The target was a MerR family transcriptional regulator from Actinomycetes, or possibly one domain of it, with the sequence: MAEREDDLGLYAISVVAQLVGTGQQNIRLYERKGLLTPDRTAGGTRQYSEADLVVLRRISELLEEGLNLAGVAKVLELEAANALLRAELKRARAR

The starting design was a minibinder of 85 residues: SNRERALALLSEARRLAGDSELFPYMKVPFVRAAEESKAALDRIERLFRRHLASDPGPEERENFAIDVAREVFDVYLRVRRRAAQ

Here is the predicted structure of the unmutated complex.
Amino acid sequence: MAEREDDLGLYAISVVAQLVGTGQQNIRLYERKGLLTPDRTAGGTRQYSEADLVVLRRISELLEEGLNLAGVAKVLELEAANALLRAELKRARAR
Amino acid sequence: SNRERALALLSEARRLAGDSELFPYMKVPFVRAAEESKAALDRIERLFRRHLASDPGPEERENFAIDVAREVFDVYLRVRRRAAQ
């Protein structure tokens, strides 16, 4: 069904915390600070996608490098912009 | 809500675009853009409908991902610039 297709690779918070090595309280804090936007079930339970895992791993790496969460947010924004520019350049060169 | 609609659209975009490296980093900007601009959300939804109607192949899926990400990021940067003033 459509929800199952949209939910491929979705994980509960406990599984994600274990996979990333970060406490559940920290993952909730990252969401509150606007670094994550996990999906919710009809019952309000958080569901994390593969994309959320990529971001969580990156957040953990940046914190280990000594950034605070405001710095992490800025780096993630710049990395998103960089990824988009790289993709646009690749498309332009393929023409 | 605009947030819930944005998350649903992004899930559909991921399903259609496959493993594009753009989507892990676009989710937060997309939700922020949608919360600040219904017009942006409507425009992105129109991109989805156009993409689906074209019956795209694998190479066109990345082009779709780029178009969505560009639209999202243009709105997001405008919102961030306003917040800094």

The site comprised a target loop and strand running from Gly34 to Asp39, a helical patch around Ala51, and a long helical face from Lys74 to Arg91. On that face, alanines and Leu84 formed a nonpolar surface flanked by charged residues. The binder's first two helices lay near the loop, and its fourth followed the long face. All structures and changes in binding described here were computed, not measured. Each variant was compared with the baseline, the best design up to that point, and its mutations were kept only if it improved on that design.

The first variant changed binder leucine 7 and glutamate 12 to aspartate. Leu7 had grazed target Thr37, Pro38 and Asp39, while Glu12 had no regular partner. So edited, the binder was predicted to bind far less strongly, and no reliable pose emerged. A carboxylate near target Asp39 may have been repelled, although neither mutation was isolated.

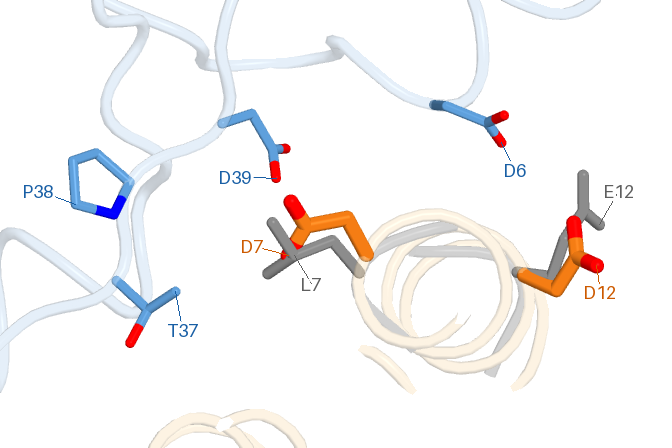
Leucine 7 and glutamate 12 to aspartate on the baseline pose, with old side chains gray, new ones orange, and target Asp6, Thr37, Pro38 and Asp39 blue. The close-ups each come from a single predicted structure, whose polar contacts are dashed; some don't hold up in repeat predictions, and the text doesn't count them.

In the binder's first helix, arginine 3 to tyrosine was paired with serine 11 to lysine. Arg3 had brushed target Thr37, and Ser11 had no consistent contact. The predicted outcome was a steep decline in binding. The complex could not be modelled with confidence, and the sparse original contacts offered no explanation.

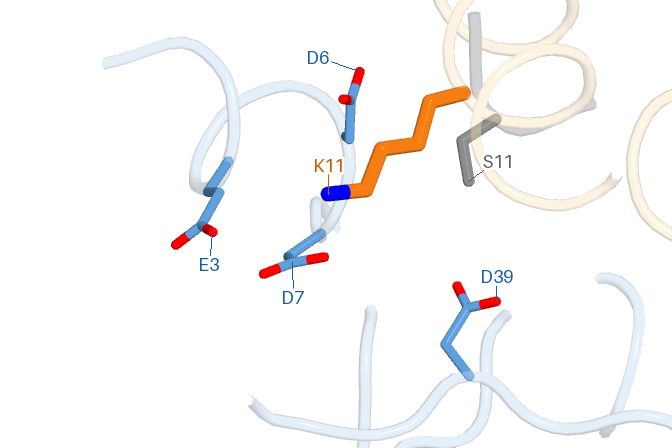
Serine 11 to lysine on the baseline pose, with target Glu3, Asp6, Asp7 and Asp39.

Binder tyrosine 25 and phenylalanine 73 were both changed to leucine. Tyr25, in a loop, had rested on target Ala80, and Phe73, in the fourth helix, on Ala81 and Leu84. Set against the baseline, predicted binding was nearly indistinguishable. The leucines kept those contacts and binder Ala69 also reached Leu84, suggesting that nonpolar surface mattered more here than aromatic rings.

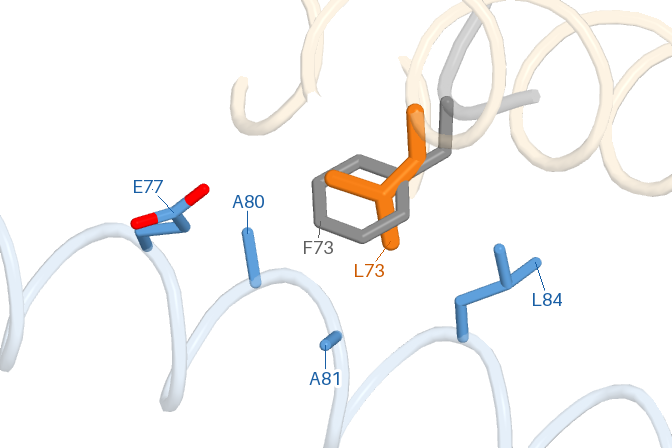
Phenylalanine 73 to leucine, with target Glu77, Ala80, Ala81 and Leu84.

Tyrosine 76 to asparagine replaced a ring on the binder's fourth helix that lay against target Glu77. With this mutation, the complex was expected to be far less stable and had no dependable geometry. Asparagine was probably too short to supply the packing surface of the ring.

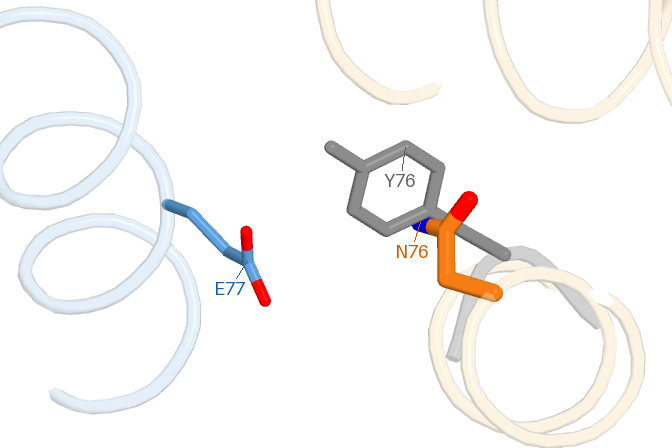
Tyrosine 76 to asparagine on the baseline pose, with target Glu77.

Binder leucine 7 to proline accompanied tyrosine 25 to glutamate. Leu7 had skimmed target Thr37 to Asp39, and Tyr25 had covered Ala80. This binder was predicted to bind much less strongly and could not be placed reliably. Proline may have disrupted the first helix, or glutamate may have been ill suited to a nonpolar surface.

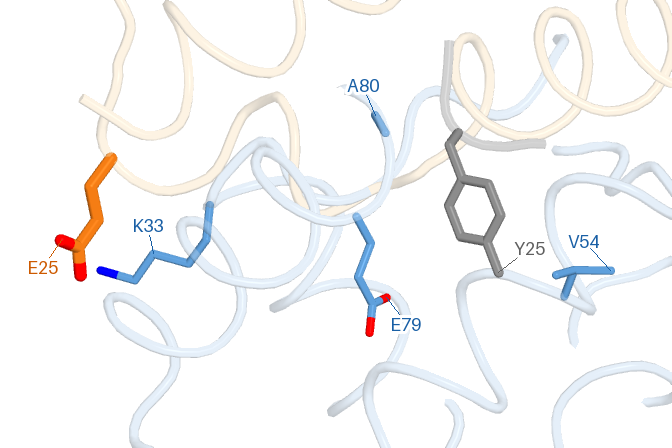
Tyrosine 25 to glutamate on the baseline pose, with target Lys33, Val54, Glu79 and Ala80.

Binder tyrosine 25 to arginine altered the same contact with target Ala80, this time alone. The computed result was a large decline in binding, with no trustworthy pose. Since leucine had been tolerated in a pair, the position appeared to need an uncharged, hydrophobic side chain.

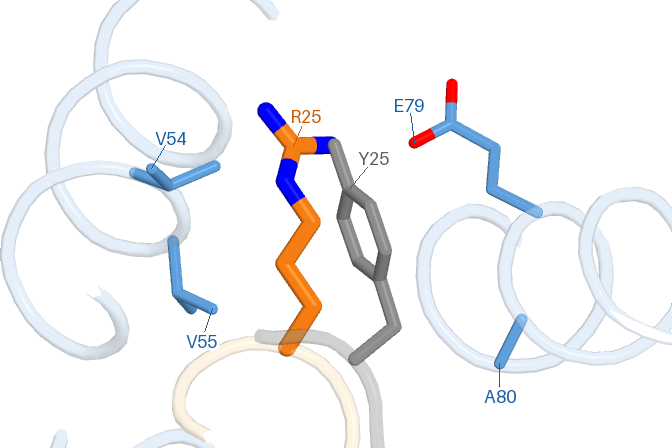
Tyrosine 25 to arginine on the baseline pose, with target Val54, Val55, Glu79 and Ala80.

Binder leucine 7 to tyrosine was combined with asparagine 63 to glutamate. Leu7 had lightly touched target Thr37 to Asp39, while the backbone of Asn63, in the fourth helix, hydrogen-bonded to Arg91. Against the baseline, predicted binding was about equal. Tyr7 lay against Asp39 and hydrogen-bonded to the backbone of Thr37 and Pro38, and Glu63 kept its backbone bond while leaning on Arg91. The new hydrogen bonds may only have repaid the cost of displacing water.

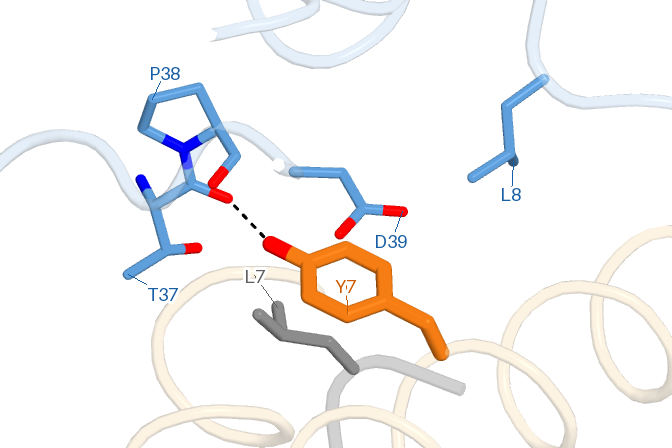
Leucine 7 to tyrosine, with target Leu8, Thr37, Pro38 and Asp39.

Arginine 3 to glutamine and arginine 14 to isoleucine removed two charges from the binder's first helix. Arg3 had grazed target Thr37, and Arg14 had rested on Ala51. The modelled complex was far less stable and its arrangement uncertain. Losing positive charge near an acidic region of the target may have contributed, but the mutations were not separated.

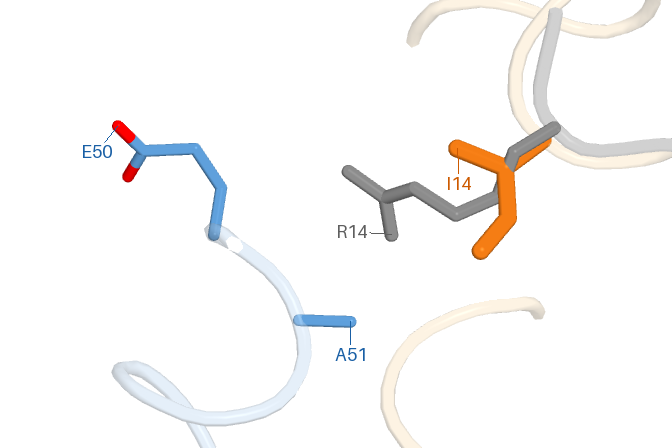
Arginine 14 to isoleucine on the baseline pose, with target Glu50 and Ala51.

Methionine 26 to leucine, in the binder's second helix, was joined by phenylalanine 73 to leucine. Met26 had contacted target Ala80, and Phe73 had covered Ala81 and Leu84. The edited binder was predicted to bind about as strongly as before. Leu26 made no lasting contact, but Leu73 touched all three target residues, perhaps compensating.

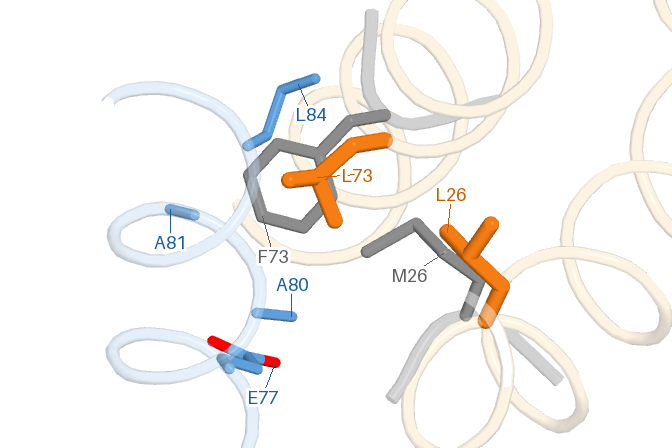
Phenylalanine 73 and methionine 26 to leucine, with target Glu77, Ala80, Ala81 and Leu84.

Binder phenylalanine 23 to glutamate came with isoleucine 66 to glutamine. Phe23, in the loop, had just reached target Ala51, and Ile66, in the fourth helix, sat against Ala87 and Arg91. The outcome was a sharp decline in predicted binding, without a credible pose. Both mutations made hydrophobic positions polar, so either could have weakened the interface or the binder's fold.

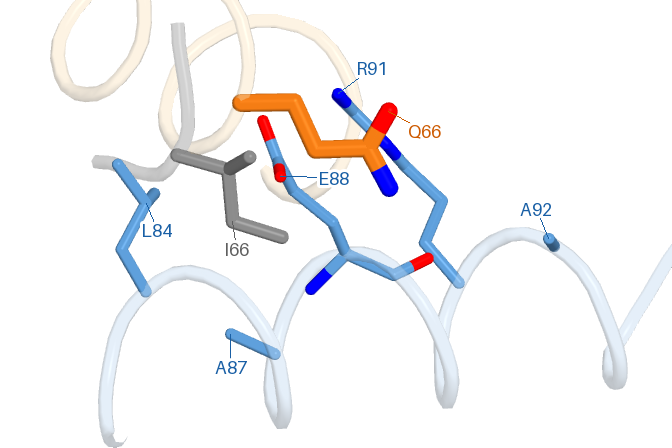
Isoleucine 66 to glutamine on the baseline pose, with target Leu84, Ala87, Glu88, Arg91 and Ala92.

Binder arginine 15 to proline was paired with lysine 27 to leucine. Arg15 had brushed target Glu5. Lys27, in the second helix, had lain against Thr37, hydrogen-bonded to its backbone and formed a salt bridge with Asp52. Beside the baseline, the variant was comparable in computed binding. Pro15 had no regular partner, Leu27 only grazed Thr37 and Asp52, and binder Val28 left target Leu36. The lysine's polar contacts therefore seemed to bring little net benefit.

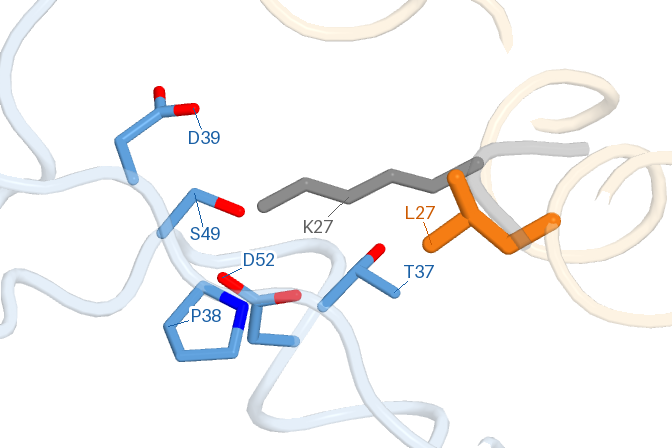
Lysine 27 to leucine, with target Thr37, Pro38, Asp39, Ser49 and Asp52.

Binder leucine 7 to serine was tested with asparagine 63 to glutamate. Leu7 had skimmed target Thr37 to Asp39, and the Asn63 backbone had bonded to Arg91. With these mutations, the complex was predicted to be much less stable and lacked a reliable pose. Because Glu63 had been tolerated alongside Tyr7, serine was the likely cause, suggesting that position 7 needed a bulky, largely nonpolar side chain.

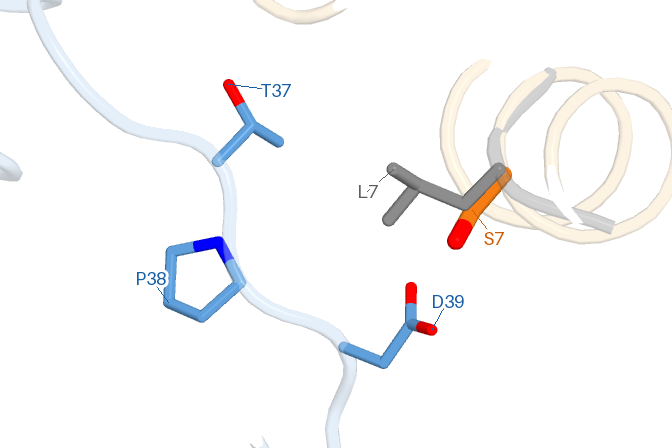
Leucine 7 to serine on the baseline pose, with target Thr37, Pro38 and Asp39.

Glutamate 12 to alanine changed a residue of the binder's first helix that had no persistent target contact. This binder was expected to bind far less strongly, and its placement was uncertain. The interface contacts did not explain the loss.

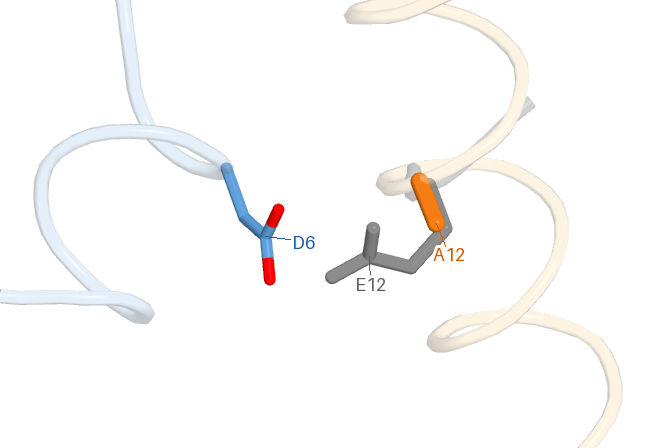
Glutamate 12 to alanine on the baseline pose, with target Asp6.

Binder proline 24 to isoleucine was combined with arginine 80 to lysine. Pro24, in the loop, had rested on target Ala51, while Arg80, in the fourth helix, lay near the like charge of Lys74. The predicted outcome was a large improvement in binding, and this variant became the baseline. Ile24 settled against target Val54, and Lys80, though still near Lys74, lay along Glu77 and formed a salt bridge with it. Binder Arg3 gained a hydrogen bond to the target Pro38 backbone, and binder Leu22 left Ala83. Either the hydrophobic contact or the charge pair could have driven the gain.

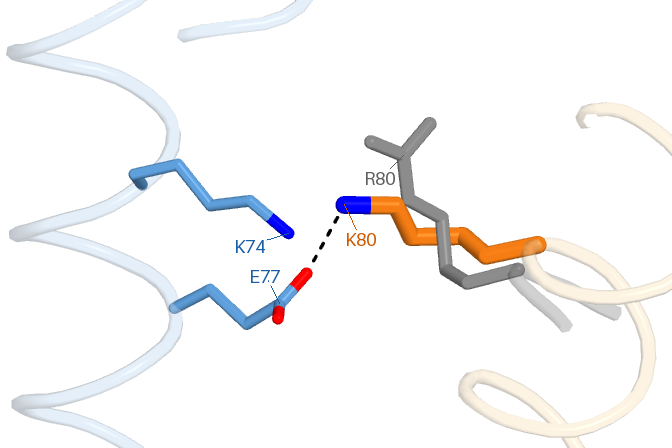
Arginine 80 to lysine, with target Lys74 and Glu77.

Binder leucine 7 to arginine accompanied isoleucine 66 to methionine. Leu7 had grazed target Asp39, and Ile66 had contacted Ala87, Glu88 and Arg91. Against the new baseline, predicted binding was far inferior. Arg7 found no stable partner, and Met66 kept Ala87 and Arg91 but lost Glu88. A charge at position 7 or a poorer fit at 66 may have been responsible.

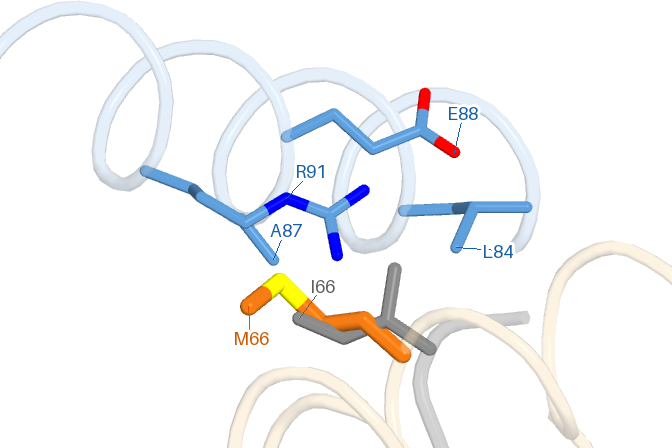
Isoleucine 66 to methionine, with target Leu84, Ala87, Glu88 and Arg91.

Binder serine 11 to arginine was paired with alanine 65 to leucine. Ser11 had brushed target Asp6 and Asp7, and Ala65, in the fourth helix, had no regular contact. The modelled complex was more stable, and both mutations were carried forward. Arg11 formed a salt bridge with target Asp39, while Leu65 stayed off the interface. Binder Leu22 lost its packing with Ala87 and Lys80 with Glu77, and Asn63 lost its bond to Arg91. The new bridge was a plausible cause, but it was not isolated, and lysine at 11 had fared badly alongside Tyr3, so positive charge was no guarantee.

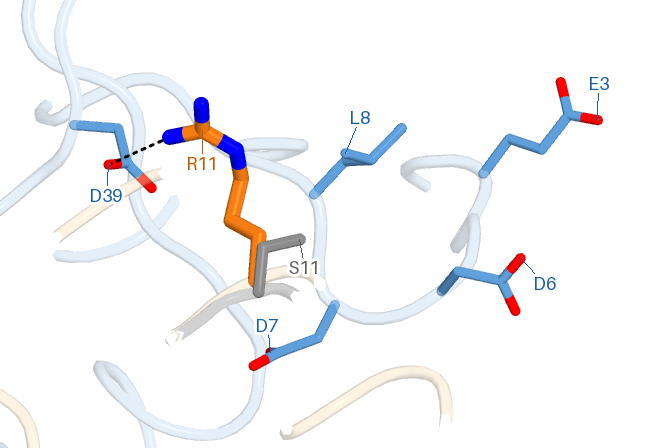
Serine 11 to arginine, with target Glu3, Asp6, Asp7, Leu8 and Asp39.

Binder glutamate 21 and methionine 26 were both changed to phenylalanine. Glu21, in the loop, had rested on target Ala83 and formed a salt bridge with Arg86, while Met26 just reached Ala80. So edited, the binder was predicted to bind less strongly. Both rings met target Leu84, and Phe26 also covered Ala80. Binder Leu22 lost Leu84, Ile24 shifted from Val54 to Ala51, and Tyr25 exchanged Val55 for Ala83. The lost salt bridge and rearranged loop contacts probably outweighed the new packing.

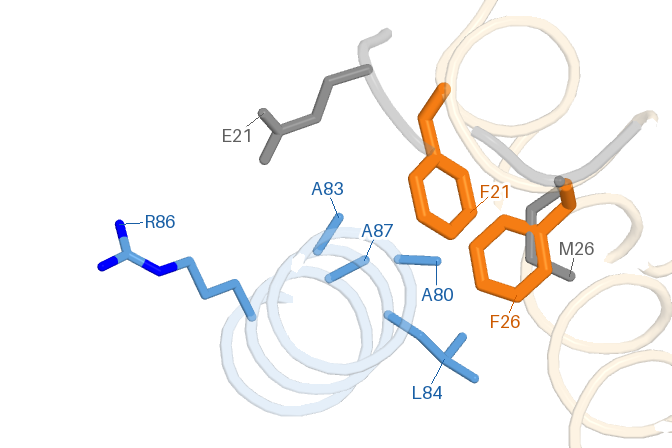
Glutamate 21 and methionine 26 to phenylalanine, with target Ala80, Ala83, Leu84, Arg86 and Ala87.

Leucine 22 to tryptophan enlarged a binder loop residue that lay against target Leu84. The computed outcome was a steep decline in binding. Trp22 kept Leu84 and added Ala87, and some contacts appeared elsewhere, but binder Tyr25 lost Arg58 and Leu76, and Phe73 lost Glu77. The large ring may have pushed the loop out of its close fit.

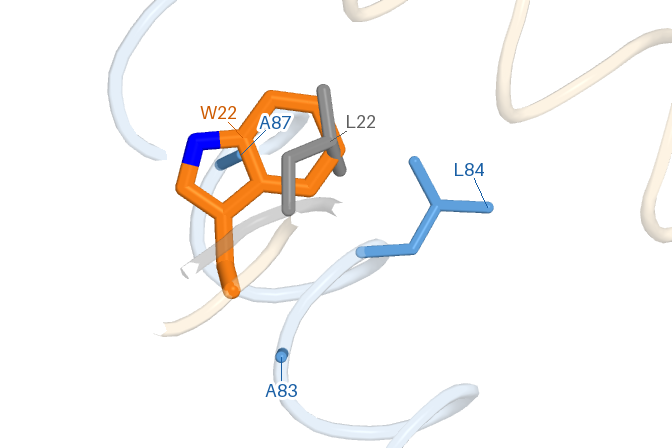
Leucine 22 to tryptophan, with target Ala83, Leu84 and Ala87.

Binder lysine 27 to glycine removed a side chain that had formed salt bridges with target Asp39 and Asp52. Lys27 had also lain against Thr37 and hydrogen-bonded to its backbone. Compared with the baseline, the variant was superior in predicted binding, and the mutation was kept. Gly27 only grazed Thr37, but binder Leu7, Arg14 and Val28 gained packing against target Asp39, Ala51 and Leu35, respectively. Removing the side chain may have let the surfaces settle closer, which leucine would not have allowed.

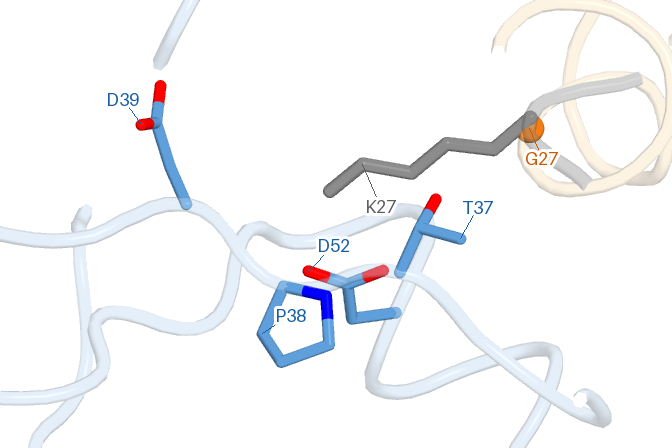
Lysine 27 to glycine, with target Thr37, Pro38, Asp39 and Asp52.

This variant was the best overall and was predicted to bind far more strongly than the starting design. It carried serine 11 to arginine, proline 24 to isoleucine, lysine 27 to glycine, alanine 65 to leucine and arginine 80 to lysine, giving the sequence: SNRERALALLREARRLAGDSELFIYMGVPFVRAAEESKAALDRIERLFRRHLASDPGPEERENFLIDVAREVFDVYLRVKRRAAQ

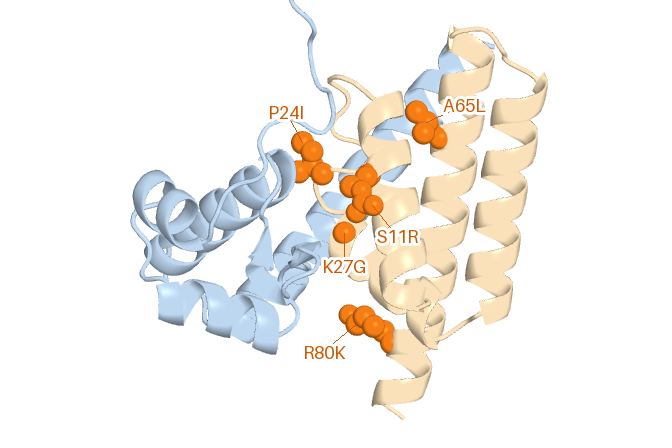
The final complex, with the target pale blue, the binder pale orange and side chains that differ from the start as orange spheres.

Overall, the predictions favored hydrophobic packing on the target's helices, bordered by complementary charges. In the binder's loop, Leu22 covered target Leu84, Ile24 met Val54, and Tyr25 lay among Val55, Arg58, Leu76, Glu79 and Ala80. Binder Ile66, Phe73 and Tyr76 followed the long face, and leucine was tolerated at 25 and 73. Salt bridges joined binder Arg11, Asp67, Arg70 and Lys80 to target Asp39, Arg91, Glu88 and Glu77, respectively. Beside the target loop, where binder Val28 and Val31 rested, the models favored leucine or tyrosine at 7 and glycine at 27.

The predictions disfavored a charge at binder position 25, tryptophan at 22, asparagine in place of the ring at 76, and replacement of Glu12. Less certainly, because the mutations came in pairs, they also argued against small or charged residues at 7, replacing Ile66 or Arg3, and crowding positions 21 and 26 with aromatic rings.